User: The target is an NAD(P)-binding domain-containing protein from Enterobacteriaceae.

Target sequence: MAFLGLGQMGSPMANNLLQKGHSLQVFDVNTQAVDALVTQGATAAQTPAEAAASAEFIITMLPNGDIVRQVLLGEKGVCETVSSDALVIDMSTIHPLETDALIRELQEKGINMMDAPVGRTSVNAIDGTLLILAGGTDEQIARARPILMC

Starting binder: HHPPREILDSERSARLALARLEEIVDRLYSDPGERERMKRRLSAIPRVMAAMPDRSELRRAIVRVVKLAETGASPEEARRSLEALARLVERLQ

The predicted pose of the binder on its target:
Amino acid sequence: MAFLGLGQMGSPMANNLLQKGHSLQVFDVNTQAVDALVTQGATAAQTPAEAAASAEFIITMLPNGDIVRQVLLGEKGVCETVSSDALVIDMSTIHPLETDALIRELQEKGINMMDAPVGRTSVNAIDGTLLILAGGTDEQIARARPILMC
Amino acid sequence: HHPPREILDSERSARLALARLEEIVDRLYSDPGERERMKRRLSAIPRVMAAMPDRSELRRAIVRVVKLAETGASPEEARRSLEALARLVERLQ
């Protein structure tokens, strides 16, 4: 799977997936963050397109909607190489109109996308259960469940 | 190391989402009557989620409200998304 974005939230998420036995191709402009994940067993990618090549799942955890768009649809972006059988999961918290536009644009290219934003206050206060706000179809969620439950 | 997880795809997870939405209502509406009216309109969410053959539209509407509340969108934009969610819930009953 590809993991794009190794910031304060993305790096520990990527490391947890590695510890659970997932194979990761990782990308970030911060080479120190990439190198840290490579030390833990990840494969470095030089571009989003390289990370997404042959990936079944593409996870984005990025600071804002402009960067998510650039990573997916920009030069050397995910959409240059991603399989139509892959699922893009955006875990960034961005404006819903930005998400709607991205989902539509990827769908026009035959590429499946869902969002599952991870916020700082995703815990339900009543019993401490973490609610995963997965915005996908029932089929997309069933497919993504092993990743989302990590 | 981490709390139990629920995905927004069941009646139980919909009750957790409703609790979250009620906190958002309290933040976005100052008038107690308006808060109570909106909470009543949203209260059908768990029942509707449990009964639907395709939950994607309702799930996306819920995620939209939470994202607007969390991204720092204007209070007016967030209130409009709550109104849109409430109308969707009423249509699906």
């Amino acid at each position: 799977m590809a993991f794009l974005g190794l910031g304060q939230m993305g790096s520990p998420m990527a490391n947890n997936l590695l510890q659970k036995g997932h194979s990761l191709q990782v990308f970030d402009v911060n080479t120190q963050a990439v190198d840290a994940l490579v030390t833990q067993g990840a494969t470095a990618a030089q571009t989003p397109a390289e990370a997404a090549a042959s990936a079944e799942f593409i996870i984005t955890m990025l600071p804002n909607g402009d960067i998510v768009r650039q990573v997916l649809l920009g030069e050397k972006g995910v959409c240059e190489t991603v399989s139509s059988d892959a699922l893009v999961i955006d875990m960034s918290t961005i404006h819903p109109l930005e998400t709607d536009a991205l989902i539509r644009e990827l769908q026009e290219k035959g590429i499946n996308m869902m969002d599952a934003p991870v916020g700082r206050t995703s815990v339900n206060a009543i019993d401490g259960t973490l609610l995963i706000l997965a915005g996908g179809t029932d089929e997309q969620i069933a497919r993504a469940r092993p990743i989302l439950m990590c | 190391h981490h709390p139990p997880r629920e995905i927004l795809d069941s009646e139980r997870s919909a009750r957790l989402a409703l609790a979250r939405l009620e906190e958002i209502v309290d933040r976005l509406y100052s008038d107690p009557g308006e808060r109570e009216r909106m909470k009543r309109r949203l209260s059908a969410i768990p029942r509707v989620m449990a009964a639907m053959p395709d939950r994607s539209e309702l799930r996306r509407a819920i995620v939209r409200v939470v994202k607007l509340a969390e991204t720092g969108a204007s209070p007016e934009e967030a209130r409009r998304s709550l109104e849109a969610l409430a109308r969707l819930v009423e249509r699906l009953q």

Every structure and binding outcome here comes from prediction, with nothing measured.

What does P4E/R20M do to the binder?

Reply: Predicted binding is stronger, so this variant becomes the parent sequence. In the binder's first helix, R20 hydrogen-bonds to target T121, whereas M20 lies against target G119, R120, T121 and L131. Binder E23 also gains hydrogen bonds to target S122. Loop position 4 keeps its backbone bond to target L130. Methionine's flexible, nonpolar chain plausibly suits this patch, though neither edit is tested alone.

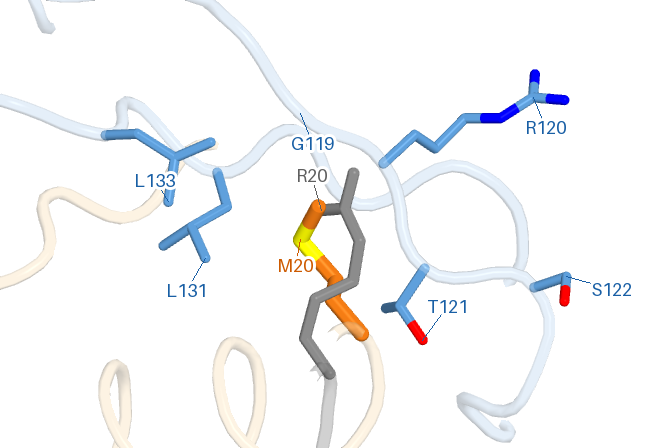
R20M beside target G119, R120, T121 and L131, with the old side chain gray, the new one orange and target residues blue. In every panel, a dashed line is a polar contact in that particular model; the text goes by what most predictions agree on, which may be fewer bonds.

User: How does M20T/R59S fare?

Reply: It scores far below the parent sequence. No reliable pose emerges, so the new contacts are unknown. The edits shorten both M20 and third-helix R59, which had a salt bridge to target D138 and hydrogen bonds to the backbone of target A134 and G136. Either loss could matter.

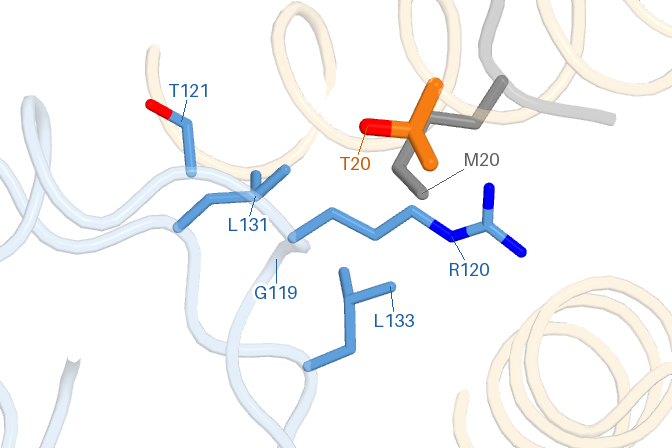
M20T with target G119, T121 and L131.

User: What about R55K/S56V/E70M, in the third helix?

Reply: This variant is superior by the score, and all three edits carry forward. Where S56 and E70 only grazed the target, V56 rests on target T137 and M70 on target T93. K55, like the arginine, hardly reaches target D138. Nonpolar contact with the threonines may explain the gain, even though binder M20 loses its packing with target L131, and binder K67 with target P96.

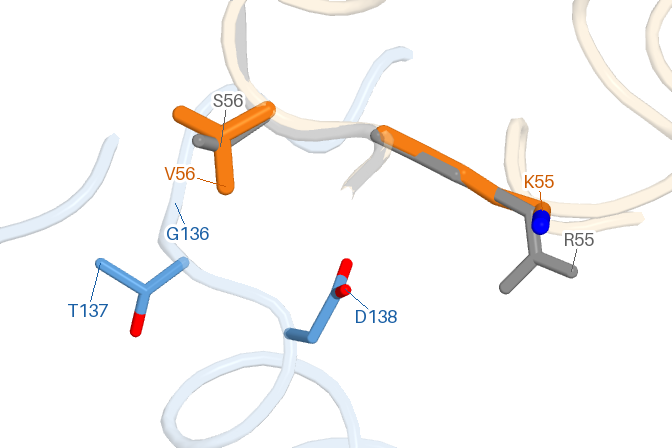
S56V and R55K near target G136, T137 and D138.

User: And T71I?

Reply: It scores above the parent sequence and replaces it. In the third helix, T71 already meets target T93 and I94, and isoleucine extends that contact to H95. The two packing contacts just lost return, and binder E23 settles against target V123. A larger hydrophobic side chain seems to fit this target loop better.

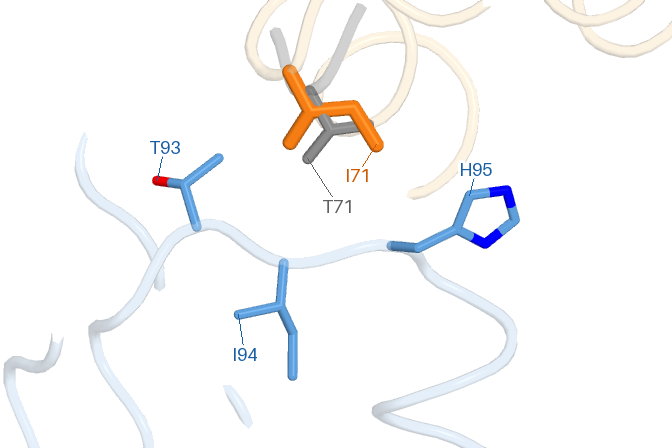
T71I alongside target T93, I94 and H95.

User: What happens with R5L/E6D/E23V?

Reply: Predicted binding is much weaker. On the binder's strand, R5 contacts target L130, M149 and C150, but leucine keeps only L130. D6 loses the backbone bond to target L130, and in the first helix V23 cannot make glutamate's hydrogen bonds to target S122 and V123. Any of these losses could contribute.

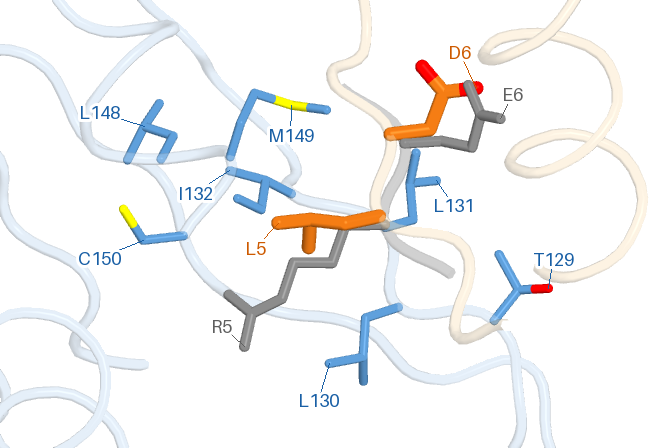
R5L and E6D near target L130, I132, M149 and C150.

User: How does V56G compare?

Reply: It is inferior by the score. Glycine has no side chain to lay against target T137, and binder L8 loses its backbone bond to target I132. The missing packing, along with glycine's tendency to loosen helices, probably outweighs the contacts gained elsewhere.

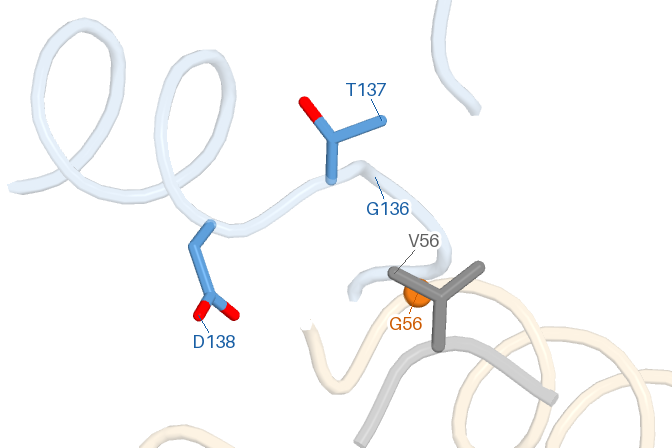
V56G beside target G136, T137 and D138.

User: What does E4G/I7L/M70E do?

Reply: The variant scores below the parent sequence. Direct contacts do not explain why: G4 keeps the backbone bond to target L130, E70 still meets target T93, and L7, on the strand, touches target I132, R145, L148 and M149 just as isoleucine does.

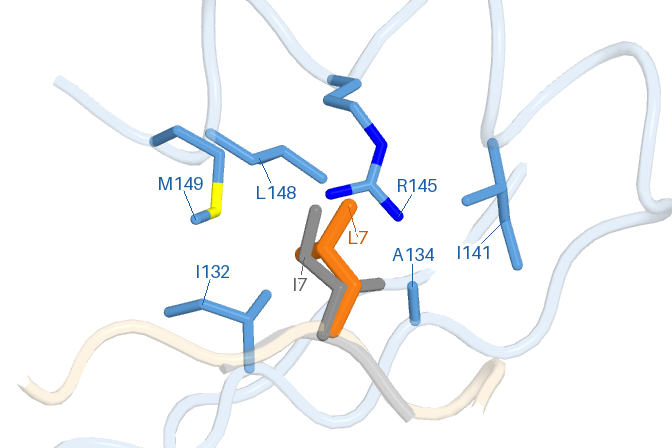
I7L among target I132, R145, L148 and M149.

User: And E6I on its own?

Reply: Predicted binding is far weaker. Isoleucine retains the backbone bonds to target L130 and I132 and even adds packing against target T129 and L131. Binder R59 loses its hold on target A134, but the contacts give no clear reason for so large a drop.

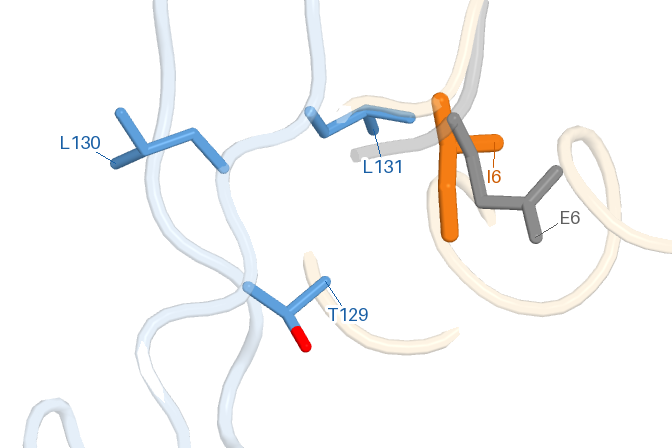
E6I next to target T129, L130 and L131.

User: What about E6W/M20Y/R59I?

Reply: By the score, it is greatly inferior. W6 keeps the strand pairing and adds contact with target T129, but Y20 retains only target T121 from methionine's patch. Short, uncharged I59 gives up the salt bridge to target D138 and the bonds to the target backbone. The cost cannot be divided among the edits.

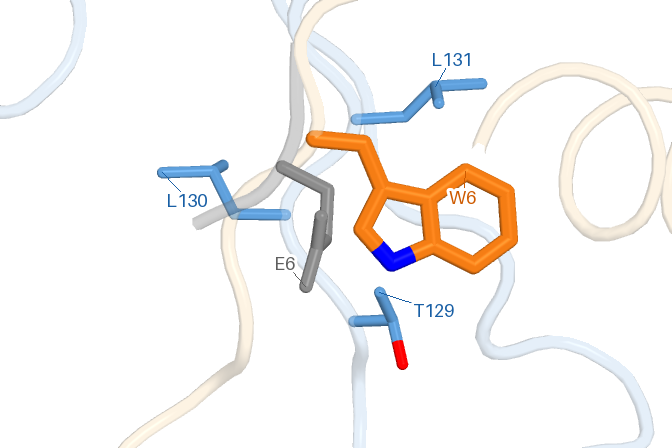
E6W with target T129, L130 and L131.

User: How does L16M fare?

Reply: It scores about level with the parent sequence, which is retained. In the first helix, L16 only brushes the target, while methionine reaches target T129 and L131. Binder M20 loses its own contact with L131, so one contact may simply replace another.

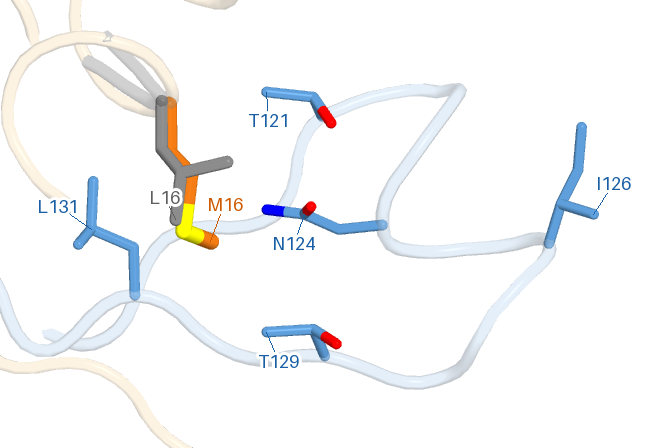
L16M near target T121, I126, T129 and L131.

User: What happens with E4I/R59D/I71V?

Reply: It scores well below the parent sequence, a large drop, and the pose is too uncertain to read contacts from. D59 would put a negative charge near target D138, where arginine formed a salt bridge, and V71 offers less surface to target T93, I94 and H95. Repulsion is plausible, but no edit is isolated.

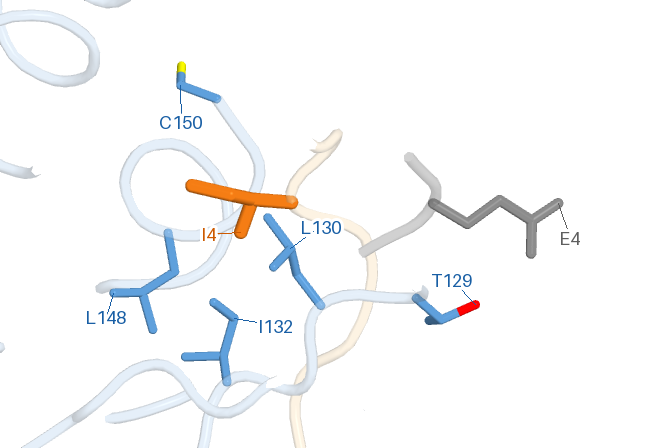
E4I, with the variant overlaid on the parent sequence's pose, near target T129, L130 and I132.

User: And R59S/R60L?

Reply: Predicted binding is weaker. S59 scarcely reaches target A134 and lacks arginine's links to target G136, D138 and I141. Next along the helix, L60 still lies against target G135 but cannot hydrogen-bond to it as R60 does. This target loop appears to favor long hydrogen-bond donors.

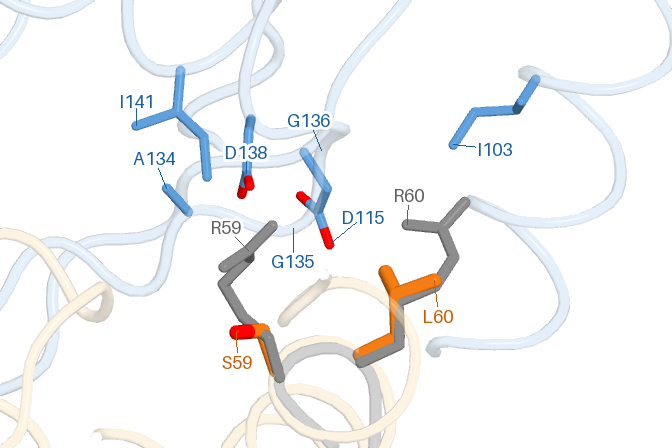
R59S and R60L beside target A134, G135, G136 and D138.

User: How does R5V/V56K compare?

Reply: This variant is far inferior by the score. V5 touches target I132 and M149 but loses arginine's contact with target L130 and C150, including the hydrogen bond. K56 still rests on target T137. That suggests position 5 as the cause, although the lysine may contribute.

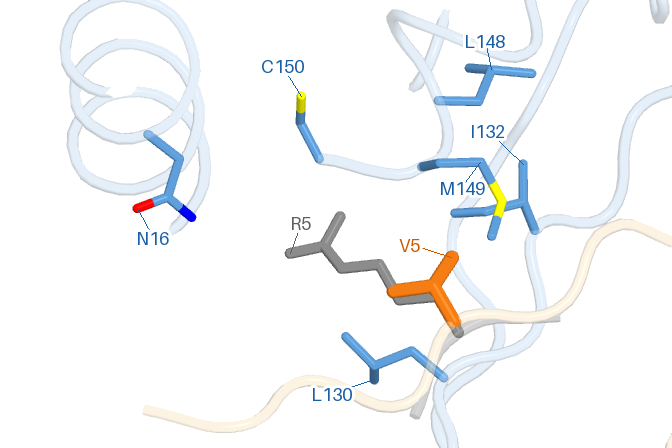
R5V among target L130, I132, M149 and C150.

User: What does R5W/S13V/R64G do?

Reply: Predicted binding is much weaker. W5 keeps the bond to target C150 and spreads over target V118, L130 and I132, while first-helix V13 makes no lasting contact. G64 removes arginine's salt bridge to target D100 and its packing on target P96. That loss, or a looser third helix, could be responsible, even though binder R60 now pairs with D100.

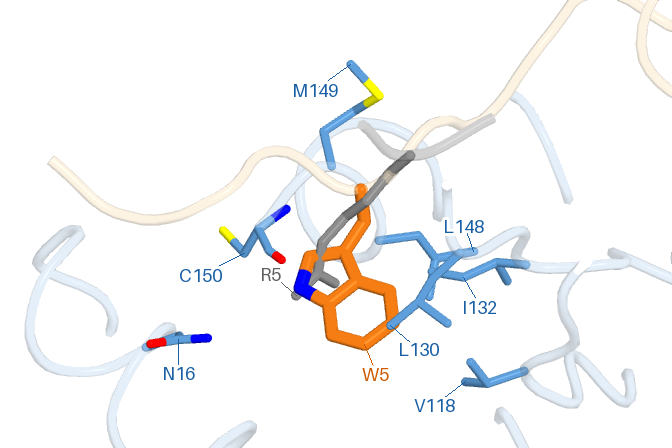
R5W with target V118, L130, I132 and C150.

User: What about A17V?

Reply: It scores below the parent sequence. In the first helix, valine presses against target L131, which alanine only skims. Meanwhile, binder E23 loses packing with target V123, and binder R59 its bond to target A134. The extra bulk may shift how the binder sits.

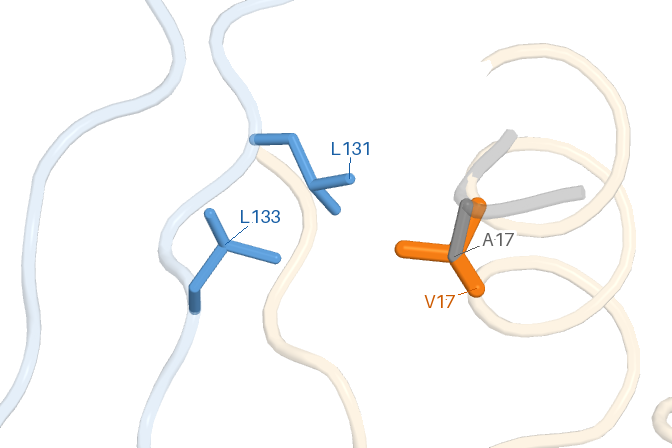
A17V next to target L131 and L133.

User: And K67I?

Reply: The edit leaves the binder inferior by the score. Isoleucine keeps this third-helix position against target P96 and P117 and adds T93, but forfeits lysine's hydrogen bond to target T99 and salt bridge to target D115. Added nonpolar contact apparently cannot replace the charged tip.

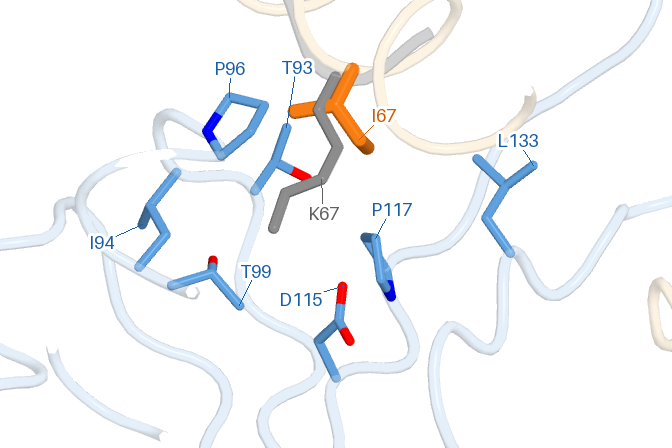
K67I among target P96, T99, D115 and P117.

User: How does E6D/R59M fare?

Reply: It scores far below the parent sequence. D6 keeps its backbone bonds to target L130 and I132. M59 still touches target I141 but loses arginine's polar links to target A134, G136 and D138. Those probably matter, yet E6I shows that an edit at position 6 can be costly with the pairing intact.

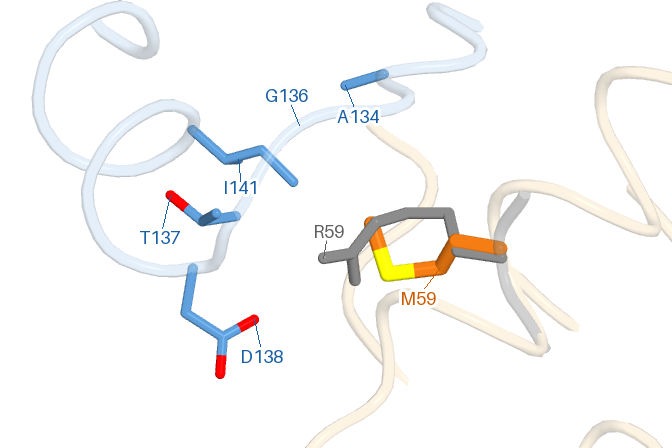
R59M near target A134, G136, D138 and I141.

User: Which design is best overall, and what does this target want from a binder?

Reply: The best carries P4E/R20M/R55K/S56V/E70M/T71I. It scores far above the starting binder, and its interface is predicted with confidence.

Final sequence: HHPEREILDSERSARLALAMLEEIVDRLYSDPGERERMKRRLSAIPRVMAAMPDKVELRRAIVRVVKLAMIGASPEEARRSLEALARLVERLQ

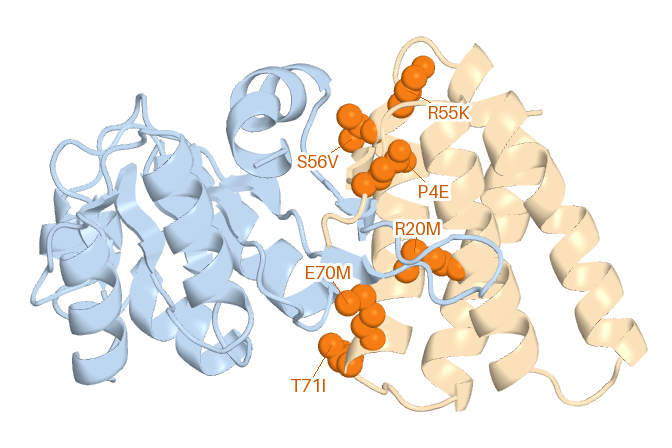
The whole final complex, with the target pale blue, the binder pale orange and side chains that differ from the start as orange spheres.

The predictions favor a binder whose residues 4 to 8 pair, backbone to backbone, with target L130 and I132. Here binder R5 bonds to target C150, I7 sits against target I132, L148 and M149, and neighboring D9 pairs with target R145. Glutamate is preferred at binder position 6, for reasons the contacts leave open. In the first helix, flexible, nonpolar M20 covers target G119, T121 and L131, while polar E23 bonds to target S122 and V123.

Along the third helix, the predictions favor long, positive side chains facing acidic ones: binder R59, R64 and K67 meet target D138, D100 and D115, respectively. Hydrophobic residues complete that face, with binder V56 on target T137, V63 and V66 on target L133, and M70 and I71 on the target loop around T93. Single edits support E6, V56, K67 and I71, whereas the evidence for R5, M20, E23, R59, R64 and M70 comes from combined edits.

The predictions argue against glycine at the third helix's contact positions, removal of its salt bridges, and valine's extra bulk at binder position 17. More hydrophobic contact alone is no guarantee of stronger predicted binding, so it is best added where the existing polar contacts survive.